Client: The target is dCTP deaminase, dUMP-forming: MILSDQDILARLADGDLAIEPLEDVDLQVQPASVDVRLGRRFLEFERANVPCIHPNREDEVDEYVTETVVEDGDEFILHPGDFVLGTTKERVEVPRDLVAQVEGRSSLGRLAVVVHATAGFIDPGFNGRVTLELSNLGKVPVALTPEMRISQLVFTELTSPADRPYGDERGSKYQDQDGPQASRIRGDREFGGTQ

The starting minibinder is: GNKMSKEMIEVVKRALKKFAKGKEYKMKEMNNAVVSHDKDFIIFVQKKGDNLYVKVYDLETGEKYEYKISAELPLEEIEEELEEIFEKFR

Modelled complex:
Amino acid sequence: MILSDQDILARLADGDLAIEPLEDVDLQVQPASVDVRLGRRFLEFERANVPCIHPNREDEVDEYVTETVVEDGDEFILHPGDFVLGTTKERVEVPRDLVAQVEGRSSLGRLAVVVHATAGFIDPGFNGRVTLELSNLGKVPVALTPEMRISQLVFTELTSPADRPYGDERGSKYQDQDGPQASRIRGDREFGGTQ
Amino acid sequence: GNKMSKEMIEVVKRALKKFAKGKEYKMKEMNNAVVSHDKDFIIFVQKKGDNLYVKVYDLETGEKYEYKISAELPLEEIEEELEEIFEKFR
């Protein structure tokens, strides 16, 4: 079942669900979700220098990305056709009995900004800042300001706690994430990893 | 800023514990807030600028109540204000 605002606050009080900082409860806790704010670190992909991404060449993937940190008072300009990785400002800890989903905000969707490219699932046991897969599908650049409400998180109860949660025990790729990270697809079993 | 001092957190926690006396409850301190949960209420106390905002969620009725206390008051007065607010829900 999806957690309501009361359920979210109760779980925060219980201490197993964490969303930190939660600077404005009235604004951020919505009837069935939590609005989360944009962080200031972004990974951009260098388009002109890359003929093809080869998922099994992890070292080469790092050559394709540049990190940008947006300073106080500045904006990140998301141009038409851009795809960049960002994170939430908030660190999120998901307990073993919940799954979280990254959802867009309709106000940004109306500006043609998408905040996840595929399923926005955040596994039970995850701890870290949440990755945002930012795209501009429109024809006009959109200015993104750190700390703006960029996305919302929906929490759903599992019928039983996850036996093998996200984390070091599973070799999970993005645990304790503090800033955006490039793909670690080489960690998948079909490429010689453990996932 | 919005951060609660350690002394203010303890005042808020003490008032919440006194209100919850005799009940099972959970309580979590956060960067700028304290939240508590017992069978009857969720109470959220958050510092924003020069004010403490107190939100009380009545779990039986589903109603929400909101209060504001100056964070510039002496800590003893803040505690008294919190206790007066919580007494409305006994």
């Amino acid at each position: 079942m999806i957690l309501s605002d009361q359920d979210i606050l109760a779980r925060l009080a219980d201490g197993d669900l964490a969303i930190e900082p939660l600077e404005d409860v009235d604004l951020q806790v919505q009837p069935a979700s939590v609005d989360v704010r944009l962080g200031r670190r972004f990974l951009e992909f260098e388009r002109a220098n890359v003929p093809c991404i080869h998922p099994n060449r992890e070292d080469e993937v790092d050559e394709y990305v540049t990190e940008t940190v947006v300073e106080d008072g500045d904006e990140f300009i998301l141009h038409p056709g851009d795809f960049v990785l960002g994170t939430t400002k908030e660190r999120v800890e998901v307990p073993r009995d919940l799954v979280a989903q990254v959802e867009g905000r309709s106000s940004l969707g109306r500006l043609a900004v998408v905040v996840h490219a595929t399923a926005g699932f955040i596994d039970p046991g995850f701890n870290g800042r949440v990755t945002l897969e930012l795209s501009n599908l429109g024809k006009v650049p959109v200015a993104l300001t750190p700390e703006m409400r960029i996305s919302q998180l929906v929490f759903t109860e599992l019928t039983s706690p996850a036996d093998r949660p996200y984390g070091d025990e599973r070799g999970s790729k993005y645990q304790d994430q503090d800033g955006p990270q490039a793909s670690r697809i080489r960690g998948d079993r079909e490429f010689g990893g453990t996932q | 800023g919005n951060k609660m001092s350690k002394e203010m957190i303890e005042v808020v926690k003490r008032a919440l514990k006194k209100f919850a006396k005799g009940k099972e409850y959970k309580m979590k301190e956060m960067n700028n807030a304290v939240v508590s949960h017992d069978k009857d209420f969720i109470i959220f106390v958050q510092k924003k600028g020069d004010n403490l905002y107190v939100k009380v969620y009545d779990l039986e009725t589903g109603e929400k109540y909101e209060y504001k206390i100056s964070a510039e008051l002496p800590l003893e007065e803040i505690e008294e204000e919190l206790e007066e607010i919580f007494e409305k829900f006994r």

Consultant: Every structure and binding effect discussed here is computed, not measured.

Client: What happens with V35I and Q46E together in the binder?

Consultant: Predicted binding is stronger, and this variant becomes the template for further changes. On the binder's second strand, Val35 touches only target Ala13, while Ile35 also reaches Leu9 and Leu12. On its third, Gln46 hydrogen-bonds to the target backbone at Leu22, Glu23 and Val25; Glu46 does so at Val25 and Asp26, despite the like charge of target Asp24 nearby. This pairing cannot assign credit to either change.

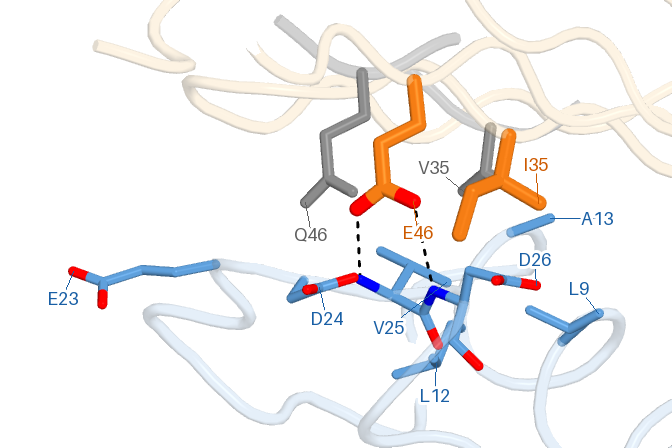
V35I and Q46E near target Leu9, Leu12, Ala13 and Glu23 through Asp26, with old side chains gray, new ones orange and target residues blue. The close-ups each come from a single predicted structure, whose polar contacts are dashed; a bond that most other predictions lack is treated as absent in the text.

Client: And H37K, on the second strand?

Consultant: Predicted binding is essentially unchanged, so the template keeps His37. Its hydrogen bond to target Asp14 becomes a salt bridge with lysine, but binder Ile35 loses contact with target Leu9 and Ala13. These effects may cancel.

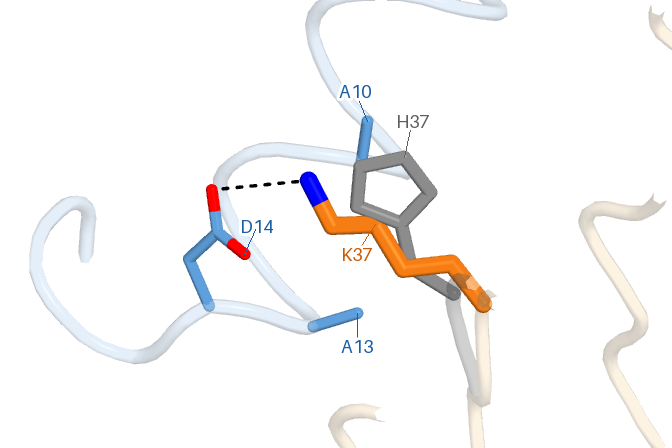
H37K beside target Ala10, Ala13 and Asp14.

Client: What about I42M, on the third strand?

Consultant: The calculation strongly disfavors it. Binder Ile42 rests against Gln6 and Ala10 of a target helix, whereas the variant cannot be placed reliably. Perhaps the longer methionine does not fit.

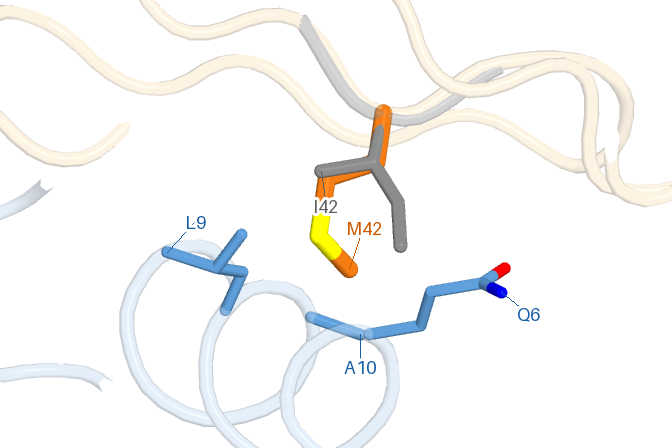
I42M laid onto the template's pose, with target Gln6, Leu9 and Ala10.

Client: How does H37F fare?

Consultant: Predicted binding is much weaker, and no dependable bound arrangement emerges. Phenylalanine cannot supply histidine's hydrogen bond to target Asp14. Since lysine is tolerated, that acid probably needs a polar partner.

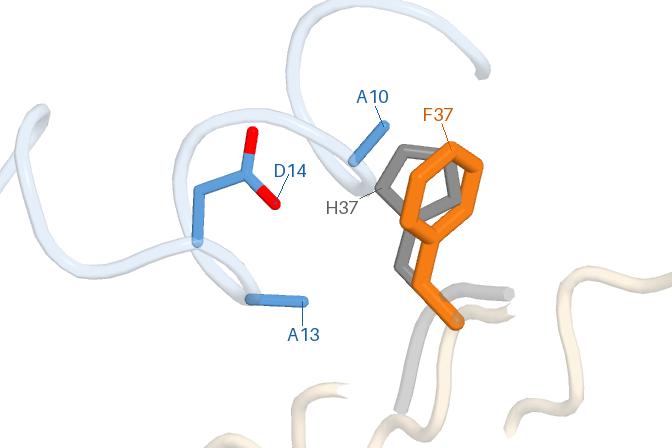
H37F with target Ala10, Ala13 and Asp14.

Client: And I42V?

Consultant: It is expected to be a much stronger binder and becomes the template. Valine keeps target Ala10 and trades Gln6 for Leu9, although binder Lys48 loses a salt bridge to target Asp26. Together with the methionine result, this suggests a compact side chain sits best against the helix.

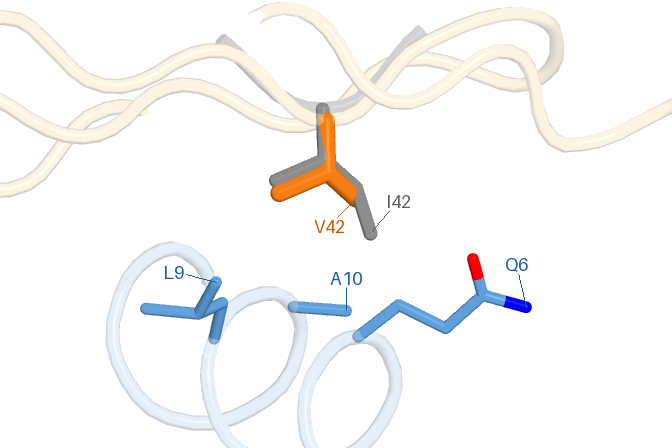
I42V against target Gln6, Leu9 and Ala10.

Client: What does I35V do?

Consultant: Predicted binding is reduced, so Ile35 stays. Valine retains target Leu9 and Ala13 but misses Leu12, and several contacts shift around target Leu22 through Asp26. This isolates a benefit of isoleucine in the present template, plausibly from its extra carbon filling the hydrophobic patch.

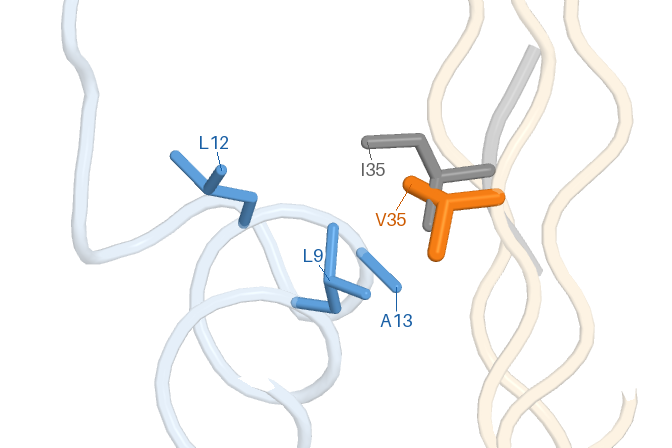
I35V beside target Leu9, Leu12 and Ala13.

Client: What about N32D, in a binder loop?

Consultant: It underperforms badly in silico. Binder Asn32 hydrogen-bonds to the backbone of target Leu22 and Glu23, while aspartate only grazes Glu23. Binder Ile35 also loses target Leu12. Aspartate lacks the amide's hydrogen-bond donor and brings negative charge to an acidic loop, both likely costs.

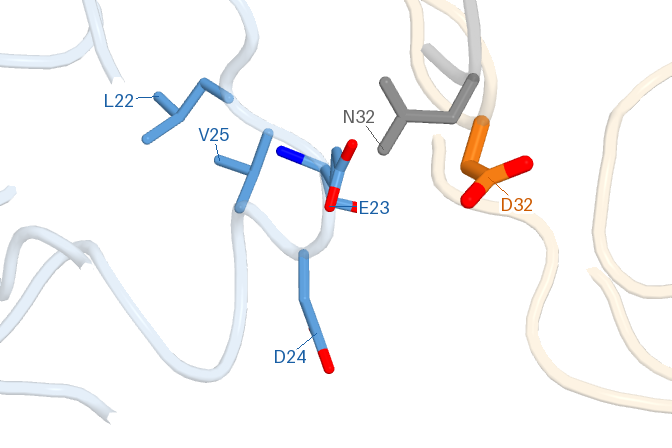
N32D near target Leu22 through Val25.

Client: And I35A?

Consultant: Expect a much weaker binder. Of target Leu9, Leu12 and Ala13, alanine reaches only the last, and binder Lys28 also loses Leu12. A single methyl group seems too small to cover the patch.

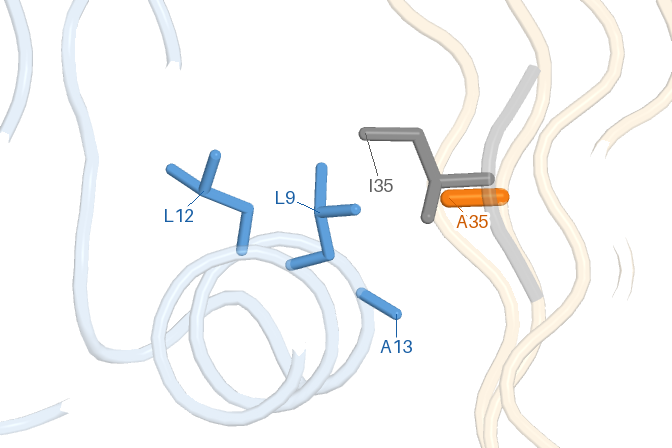
I35A with target Leu9, Leu12 and Ala13.

Client: How about F44L, on the third strand?

Consultant: Predicted binding is improved, and Leu44 joins the template. Phenylalanine touches target Leu9, Val25 and Asp26; leucine touches only Val25, while binder Lys48 regains its salt bridge to Asp26. The smaller side chain may let its neighbors settle better.

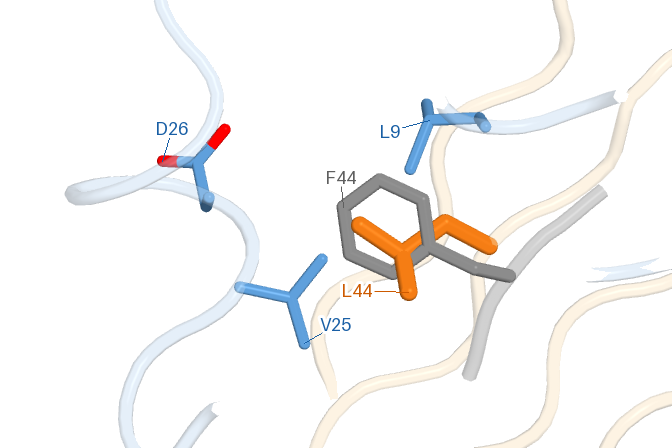
F44L near target Leu9, Val25 and Asp26.

Client: What comes of N32L?

Consultant: Predicted binding is sharply reduced. Leucine still lies against target Glu23, but the hydrogen bonds to the Leu22 and Glu23 backbone disappear. Because leucine is neutral, the missing amide explains both replacements better than charge alone does.

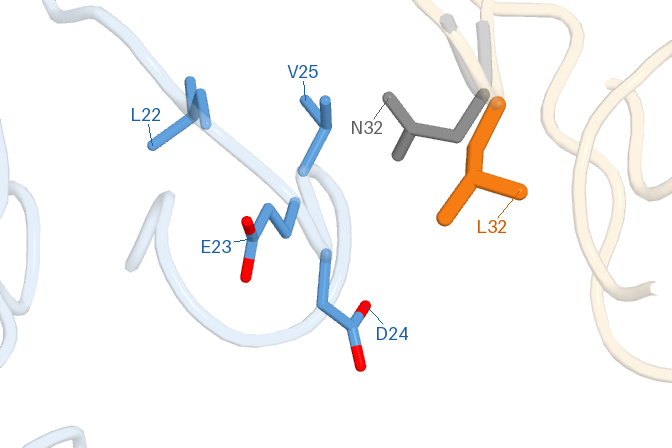
N32L beside target Leu22 through Val25.

Client: And I35H?

Consultant: It is heavily disfavored by the calculation. Isoleucine covers target Leu9, Leu12 and Ala13, but with histidine the binder's placement becomes uncertain. A flat, polar ring presumably suits this greasy surface poorly.

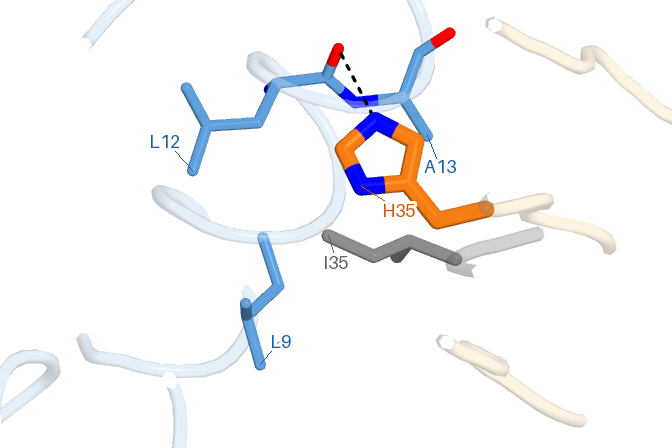
I35H with target Leu9, Leu12 and Ala13.

Client: What about K55G, on the fourth strand?

Consultant: Predicted binding is weaker. Binder Lys55 lies against target Asp26 and forms a salt bridge with it, while glycine makes no lasting contact. Glycine may also loosen the strand.

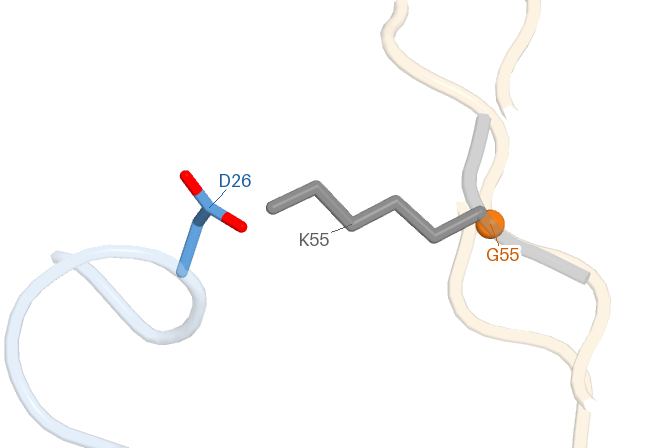
K55G near target Asp26.

Client: And N32D combined with K48R, on the third strand?

Consultant: The pair greatly underperforms the template in silico. Binder Asp32 gives up the backbone hydrogen bonds and sits near the like charge of target Asp24. Binder Lys48 bridges to target Asp24 and Asp26, but arginine pairs only with Asp26. N32D alone is very costly in an earlier template, so the effect of K48R remains unknown.

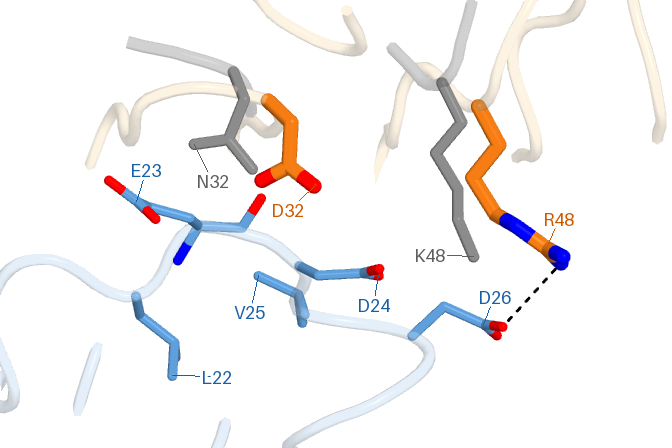
N32D and K48R along target Leu22 through Asp26.

Client: What does E72K do?

Consultant: Predicted binding stays about the same, and the template keeps Glu72. Neither side chain at this binder loop position steadily contacts the target, which probably explains why reversing the charge matters so little.

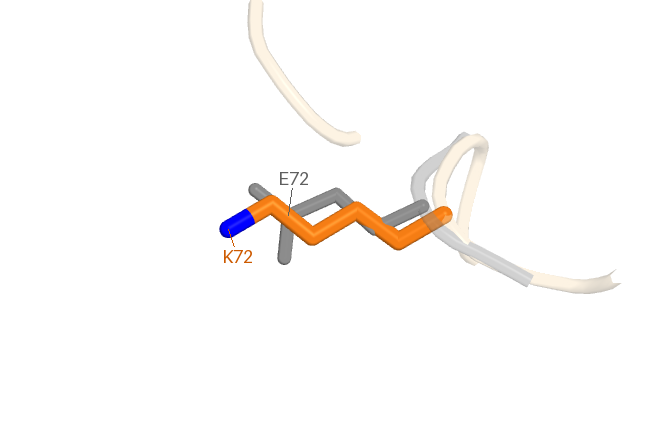
E72K, with no target residue close enough to draw.

Client: And Y57L, on the fourth strand?

Consultant: This variant is expected to be a far weaker binder. Binder Tyr57 leans on target Gln6 and Leu9; with leucine, no trustworthy complex is predicted. The aromatic ring may provide reach and surface that leucine lacks.

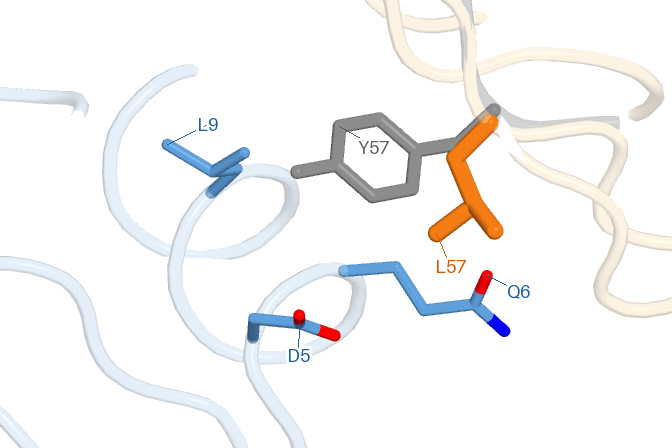
Y57L laid onto the template's pose, with target Asp5, Gln6 and Leu9.

Client: Which design is best overall?

Consultant: The template carrying V35I, I42V, F44L and Q46E far outperforms the start in silico, and its interface is predicted with confidence. Its sequence is: GNKMSKEMIEVVKRALKKFAKGKEYKMKEMNNAVISHDKDFVILVEKKGDNLYVKVYDLETGEKYEYKISAELPLEEIEEELEEIFEKFR

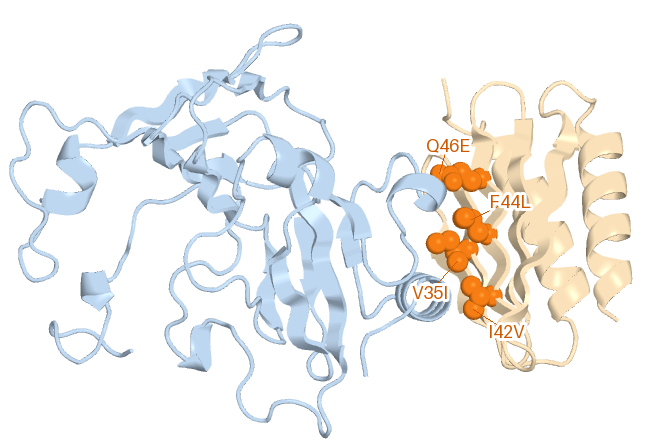
The final complex, with the target pale blue, the binder pale orange and side chains that differ from the start as orange spheres.

Client: So what does this target want from a binder?

Consultant: Against the target helix bearing Leu9, Ala10, Leu12 and Ala13, the predictions favor carefully sized hydrophobic side chains: isoleucine at binder position 35, compact valine at 42 and tyrosine at 57. Position 37 does best with a polar partner for target Asp14, either histidine or lysine.

Along the acidic target stretch from Leu22 to Asp26, they favor binder Asn32 for backbone hydrogen bonds, Leu44 against target Val25 and Lys55 paired with target Asp26. Binder Glu46 and Lys48 also contact this stretch, though neither is changed alone.

The predictions argue against shrinking position 35 or putting histidine there, lengthening 42, placing phenylalanine at 37, and giving up the amide at 32, the lysine at 55 or the ring at 57.